Student: The target is a Rieske domain-containing protein from Streptomycetaceae, with this sequence: MGSIGTARLLICNGGESALELTVEPWAETHQLLPKQTWVVVTHSPAADGSWSGTLRKNQPLQVDHRPESITVWVNGNCFHLSDADENVIDSADWHCPAQGAFS

The starting minibinder is: SPPLRVRFELIPDPPRARVFISFGEHEGEFMMPYSADMSPAELEAEVRRTAEMVRHHLEQKRRRAAAQ

Predicted structure:
């Protein structure tokens, strides 16, 4: 009954210049071009899907914006970065409970 | 596999940890947030867990690059 905790964040570069998008803690950096919309997905590391045991309880994601960059801080053990059409851009996974849920 | 060495420093505003790791001849650096209500032991445990995840990630990247 909701055994997988999923958090989703949509990021759109509405400006006219590229934004450097970094996903922490994996330190993966990408260029988010003007008018591109990307989606970051992560899953709770807890088997019961809760976020209460994470570094910032019930805050699966944090976004820090600077003039030419965005940092997305992820509290899960995985991240999945895709465009608006669900084409995969990048991902990382380490013991994520959701990894085997859809196989 | 080489042992994972971890150290970190706390940075205010916003509260975060800057974490340095090394294993073998490789080094890595990343940032993670922390909660002010975490005990020192809880913080150290989370830092080490996150560092293990990052090491795995870096090892996977190296394996892919070597396979080209």

Tutor: All the structures here are computed, as is every judgment that a change raises, lowers or preserves binding.

Student: Is Arg16Gln in the binder predicted to be harmful or helpful?

Tutor: Neither, apparently. Arg16, on the binder's second strand, lies against target Trp73, whereas glutamine only grazes target Asp64. That ring contact seems dispensable here, and the starting design remains the running best.

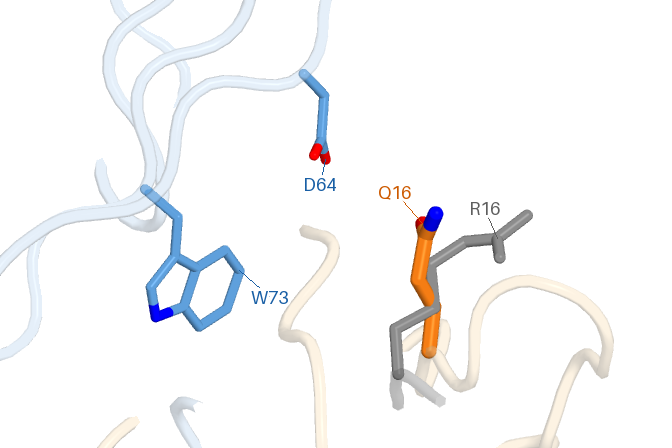
Arg16Gln near target Asp64 and Trp73, with the old side chain gray, the new one orange and target residues blue. The close-ups each come from a single predicted structure, whose polar contacts are dashed; the description keeps to bonds found in a majority of the models.

Student: What happens to predicted affinity when Val54Tyr is introduced?

Tutor: It rises. Valine, on the binder's helix, touches target Pro25, while tyrosine reaches the neighboring Trp26. Its broad ring probably covers more of this nonpolar loop. Tyr54 is carried forward.

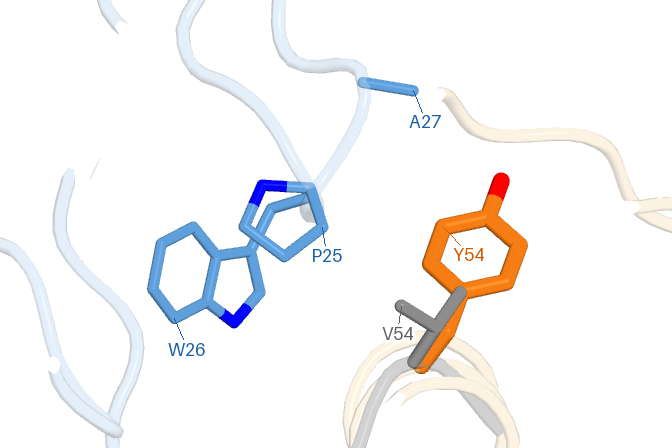
Val54Tyr with target Pro25, Trp26 and Ala27.

Student: Is the Glu46Gln variant modelled as a stronger binder than the running best, or a weaker one?

Tutor: A stronger one. This helix position goes from brushing target Leu55 to resting against it, although binder Met53 loses touch with target Asn77. A neutral amide may be easier than a charge to place beside leucine. Gln46 is kept.

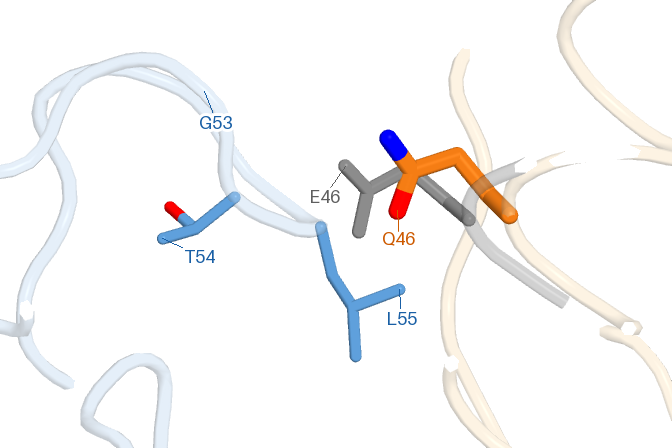
Glu46Gln with target Gly53, Thr54 and Leu55.

Student: Is the Met53Leu variant predicted to bind less well than the running best?

Tutor: Yes, much weaker binding is predicted. From the helix, Met53 spans target Pro25, Trp26 and Trp94. Leucine keeps Trp94 but trades the other two for Asn77 and His95. Its shorter, branched shape seems unable to bridge both loops, so methionine stays.

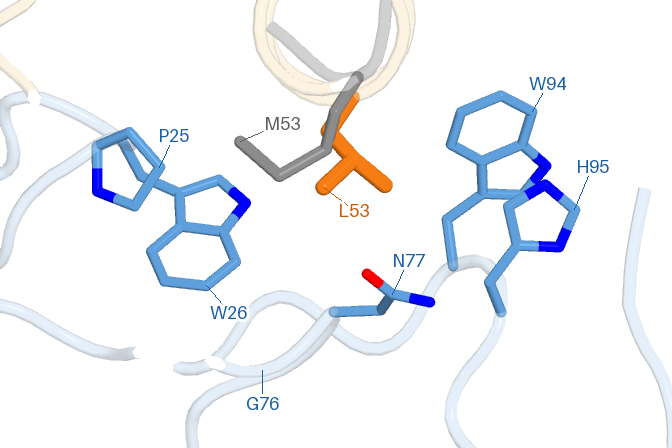
Met53Leu with target Pro25, Trp26, Asn77, Trp94 and His95.

Student: Does Met32Arg help or harm in the predictions?

Tutor: It harms, and badly. Met32, on the third strand, only skims target Leu55 and Trp73. Arginine is just as loosely placed by Thr54, Trp73 and Asn75, and binder Pro33 loses target Arg56. A charge with no partner may be costly, though such faint contacts hardly explain so large a drop. Met32 remains.

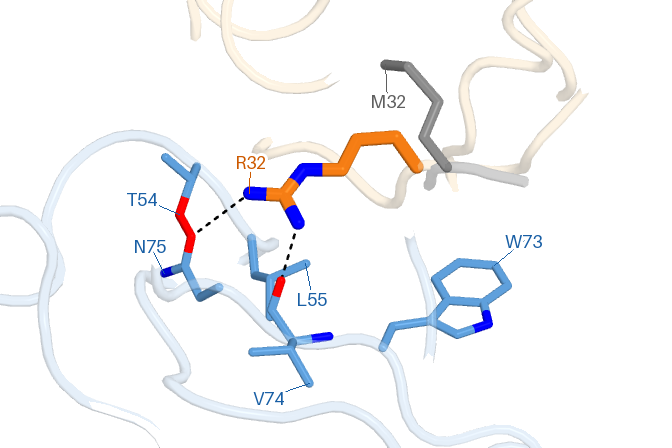
Met32Arg with target Thr54, Leu55, Trp73 and Asn75.

Student: How does computed affinity respond to Pro33Met?

Tutor: It goes up. Proline, also on the third strand, meets target Leu55, Arg56 and Trp73. Methionine retains Leu55 and Trp73 and exchanges Arg56 for Gln62. The longer nonpolar side chain plausibly fills this patch better, and it joins the running best.

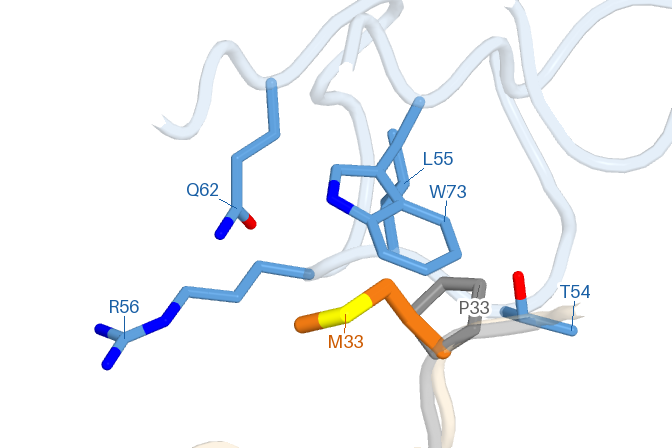
Pro33Met with target Leu55, Arg56, Gln62 and Trp73.

Student: Which better describes Glu29Val, a stronger predicted binder or a weaker one?

Tutor: Neither; it comes out about equivalent. Both side chains at this third-strand position make only glancing contact with target Ala27, so their chemistry probably matters little. Glu29 stays.

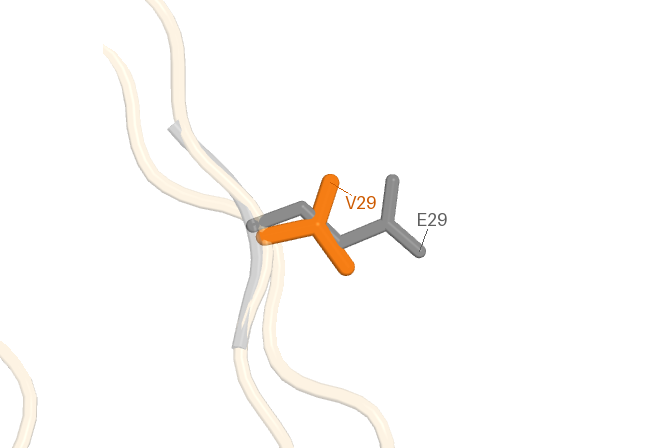
Glu29Val, with no target residue close enough to be drawn.

Student: Is the Met33Leu/Gln60Lys variant expected to bind less well than the running best?

Tutor: No, better binding is expected. Leu33 preserves the contacts with target Leu55, Gln62 and Trp73 and adds a backbone hydrogen bond to Thr54, which binder Met38 now touches from its loop. On the helix, Gln60 has no lasting partner, but lysine forms a salt bridge with target Asp93. Either substitution could account for the gain, and both are carried forward.

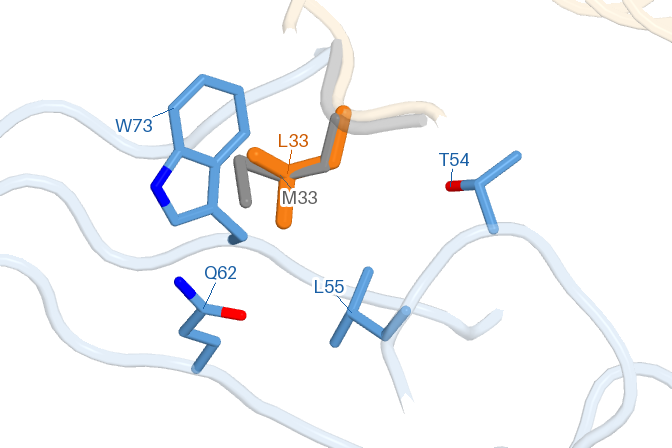
Met33Leu with target Thr54, Leu55, Gln62 and Trp73.

Student: Is Leu33Pro computed to be harmful or helpful?

Tutor: Very harmful, apparently. Proline holds target Trp73 and regains Arg56, but gives up Leu55, Gln62 and the hydrogen bond to Thr54. Binder Met38 and Gln46 also leave Thr54, and new contacts from Met32 and Gln46 to target Leu55 do not compensate. Proline's short reach and lack of a backbone NH may both count against it. Leu33 is retained.

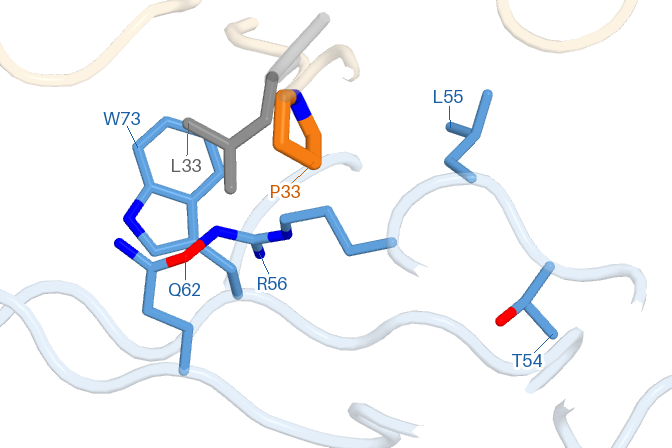
Leu33Pro with target Thr54, Leu55, Arg56, Gln62 and Trp73.

Student: What does Phe30Leu do to predicted affinity?

Tutor: It falls steeply. Phe30, on the third strand, sits against target Pro25, while leucine scarcely reaches Pro25 or Ala27. Binder Met31 also loses its packing and backbone hydrogen bond with target Glu24, and binder Arg16 leaves Trp73. Aromatic rings pair well with proline, and this one may steady the whole strand. Phe30 stays.

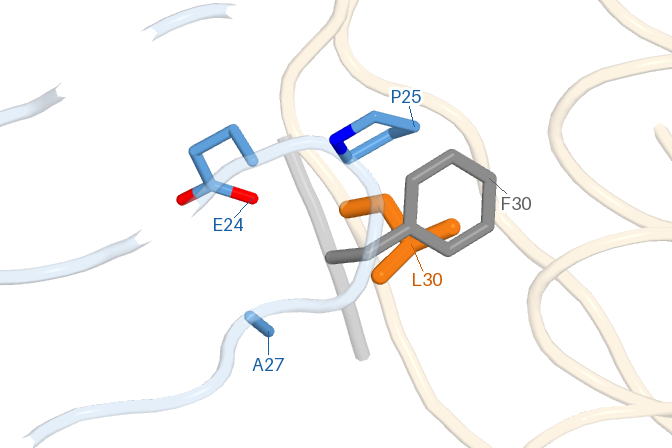
Phe30Leu with target Glu24, Pro25 and Ala27.

Student: Is Met53Tyr a stronger or a weaker binder in the model?

Tutor: A far weaker one. Of methionine's three target partners, tyrosine keeps only Trp94. The binder shifts, and its Leu33, Met38 and Gln46 all lose their hold on target Thr54. The rigid ring probably cannot settle where the flexible chain does, so the running best stands.

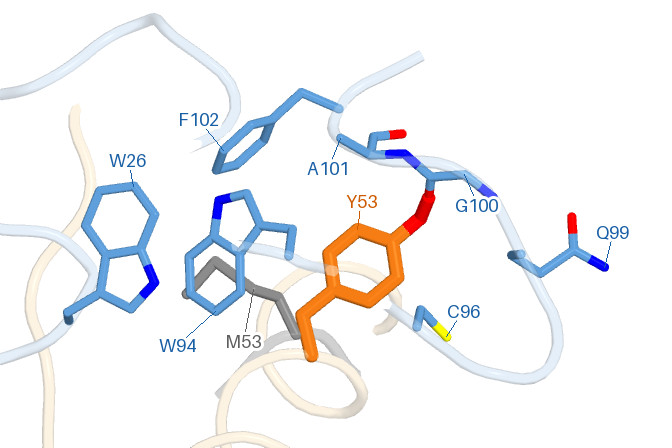
Met53Tyr with target Trp26, Trp94, Cys96 and Phe102.

Student: Is weaker binding predicted for Arg16Tyr?

Tutor: No, comparable binding is predicted. Tyrosine lies against target Trp73 as arginine does, without putting a positive charge near target Arg66. Removing that possible repulsion brings no clear gain, which suggests a tolerant position. Arg16 remains.

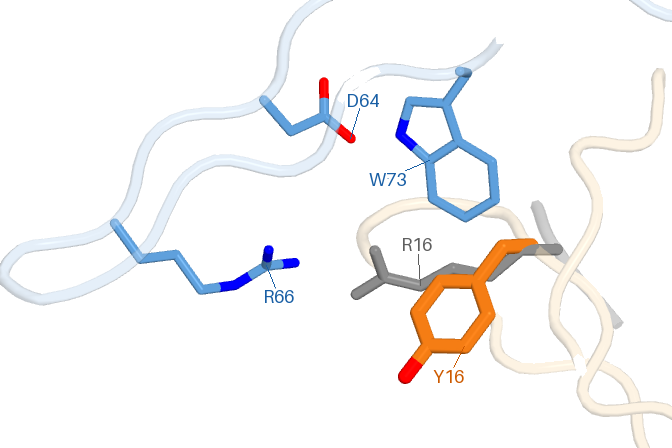
Arg16Tyr with target Asp64, Arg66 and Trp73.

Student: Do the predictions make Leu33Ala/Gln46Glu harmful or helpful?

Tutor: Harmful. Alanine touches target Arg56 and Trp73 but loses Leu55, Gln62 and the hydrogen bond to Thr54. Binder position 46, charged again, moves from target Thr54 to Leu55. A smaller side chain at 33 and the restored charge could each contribute, and this trial cannot separate them. Neither is adopted.

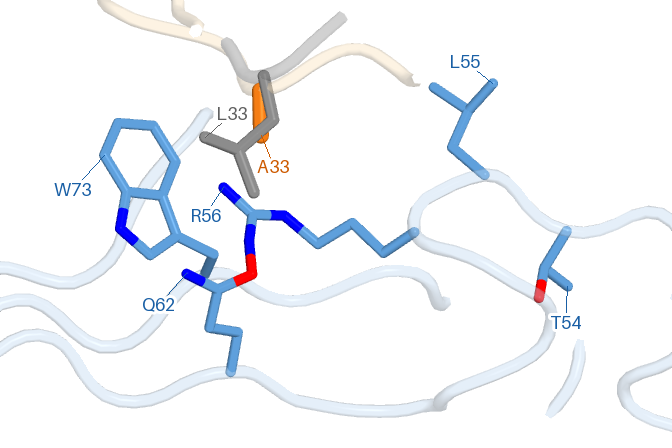
Leu33Ala with target Thr54, Leu55, Arg56, Gln62 and Trp73.

Student: Where does modelled affinity go with Gln46Thr/Met53Trp?

Tutor: Sharply down. Threonine loses Gln46's contact with target Thr54 and finds no stable replacement. Tryptophan keeps all of methionine's partners and adds target His95 and Cys96, yet the binder moves: its Leu33 loses Leu55 and the bond to Thr54, and its Met38 leaves Thr54 too. Extra bulk may displace the binder, though the threonine could share the blame. Both are dropped.

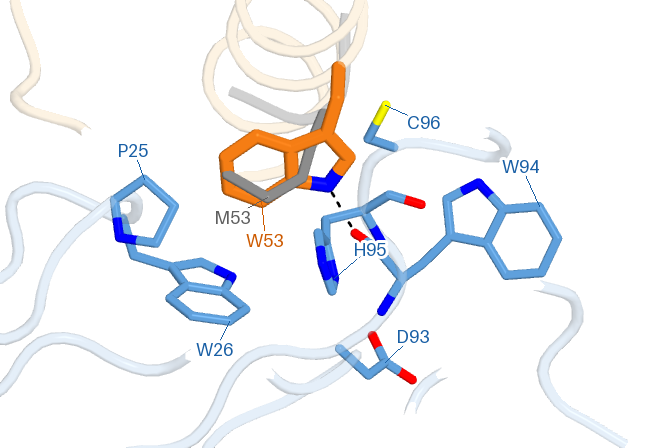
Met53Trp with target Pro25, Trp26, Trp94, His95 and Cys96.

Student: Is Arg49Lys expected to bind more strongly than the running best, or more weakly?

Tutor: About equally. Arg49, on the helix, lies along target Trp94 and hydrogen-bonds to Asn77. Lysine keeps only the ring contact, so the hydrogen bond appears to add little. Arg49 stays.

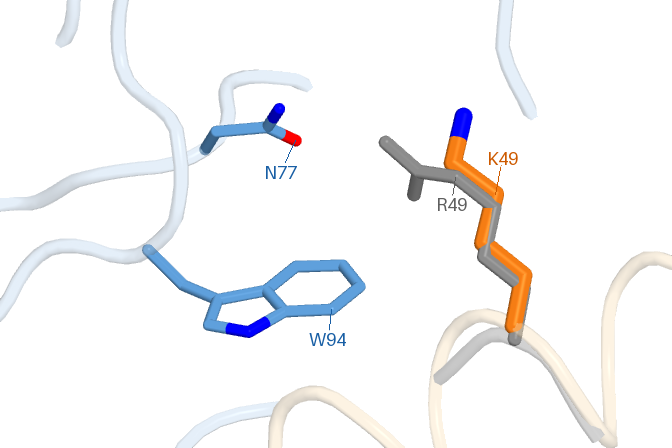
Arg49Lys with target Asn77 and Trp94.

Student: Would Met53Phe be expected to bind less well than the running best?

Tutor: Yes, it is predicted to bind far less well. Phenylalanine keeps target Trp26 and Trp94 but exchanges Pro25 for Asn77, while binder Arg49 and Glu52 both lose Trp94. As with the other replacements here, shape seems to matter more than being hydrophobic. Met53 is retained.

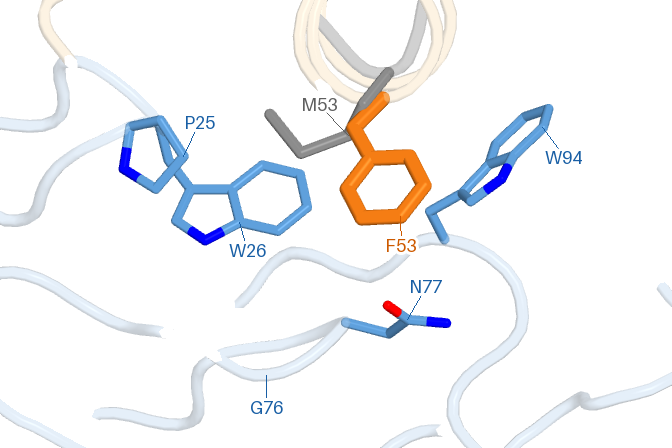
Met53Phe with target Pro25, Trp26, Asn77 and Trp94.

Student: Is Glu52Tyr predicted to hurt or help?

Tutor: Neither, apparently. Both residues rest against target Trp94 from the helix. With tyrosine, binder Met32 touches target Thr54 and binder Ser35 forms a backbone-to-backbone hydrogen bond with it, but the contacts do not explain why this yields no benefit. Glu52 stays.

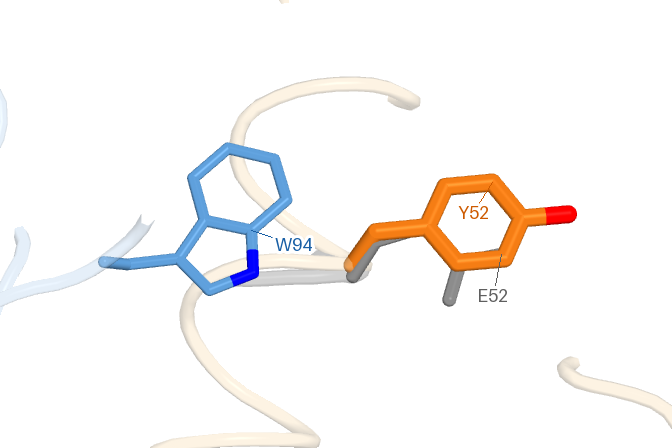
Glu52Tyr with target Trp94.

Student: Which design is best overall?

Tutor: The one carrying Pro33Leu/Glu46Gln/Val54Tyr/Gln60Lys relative to the start. It is predicted to bind far better than the starting design, with a confidently modelled interface.

Its sequence is: SPPLRVRFELIPDPPRARVFISFGEHEGEFMMLYSADMSPAELEAQVRRTAEMYRHHLEKKRRRAAAQ

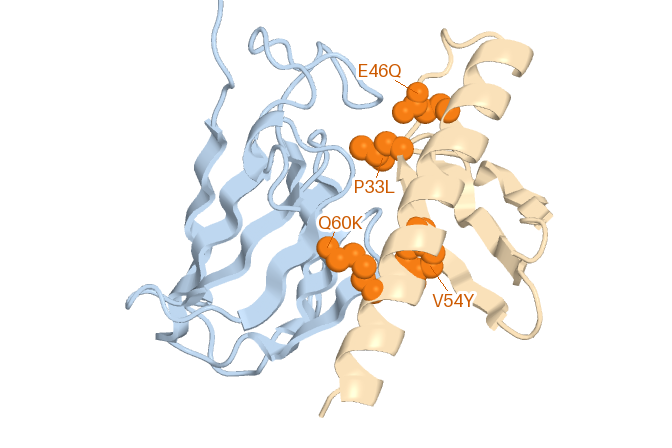
The whole final complex, with the target pale blue, the binder pale orange and the side chains that differ from the start as orange spheres.

Student: What does this target want from a binder?

Tutor: The predictions favor closely fitted nonpolar side chains on two patches. At target Pro25, Trp26 and Trp94, they favor flexible methionine at binder position 53, flanked by aromatic rings at 30 and 54. At target Thr54, Leu55, Gln62 and Trp73, they favor leucine or methionine at binder position 33, with neutral glutamine nearby at 46.

Binder Lys60 and Lys61 pair with target Asp93 and Glu28, and binder His57 hydrogen-bonds to Glu28. Those pairings suit the acidic surface, but none is tested alone. Binder positions 16, 29, 49 and 52 tolerate the replacements tried, with no clear gain.

The predictions argue against branched or aromatic residues at binder position 53, leucine at 30, arginine at 32, and proline or possibly alanine at 33. They also caution against adding local contacts at the price of shifting the binder away from target Thr54.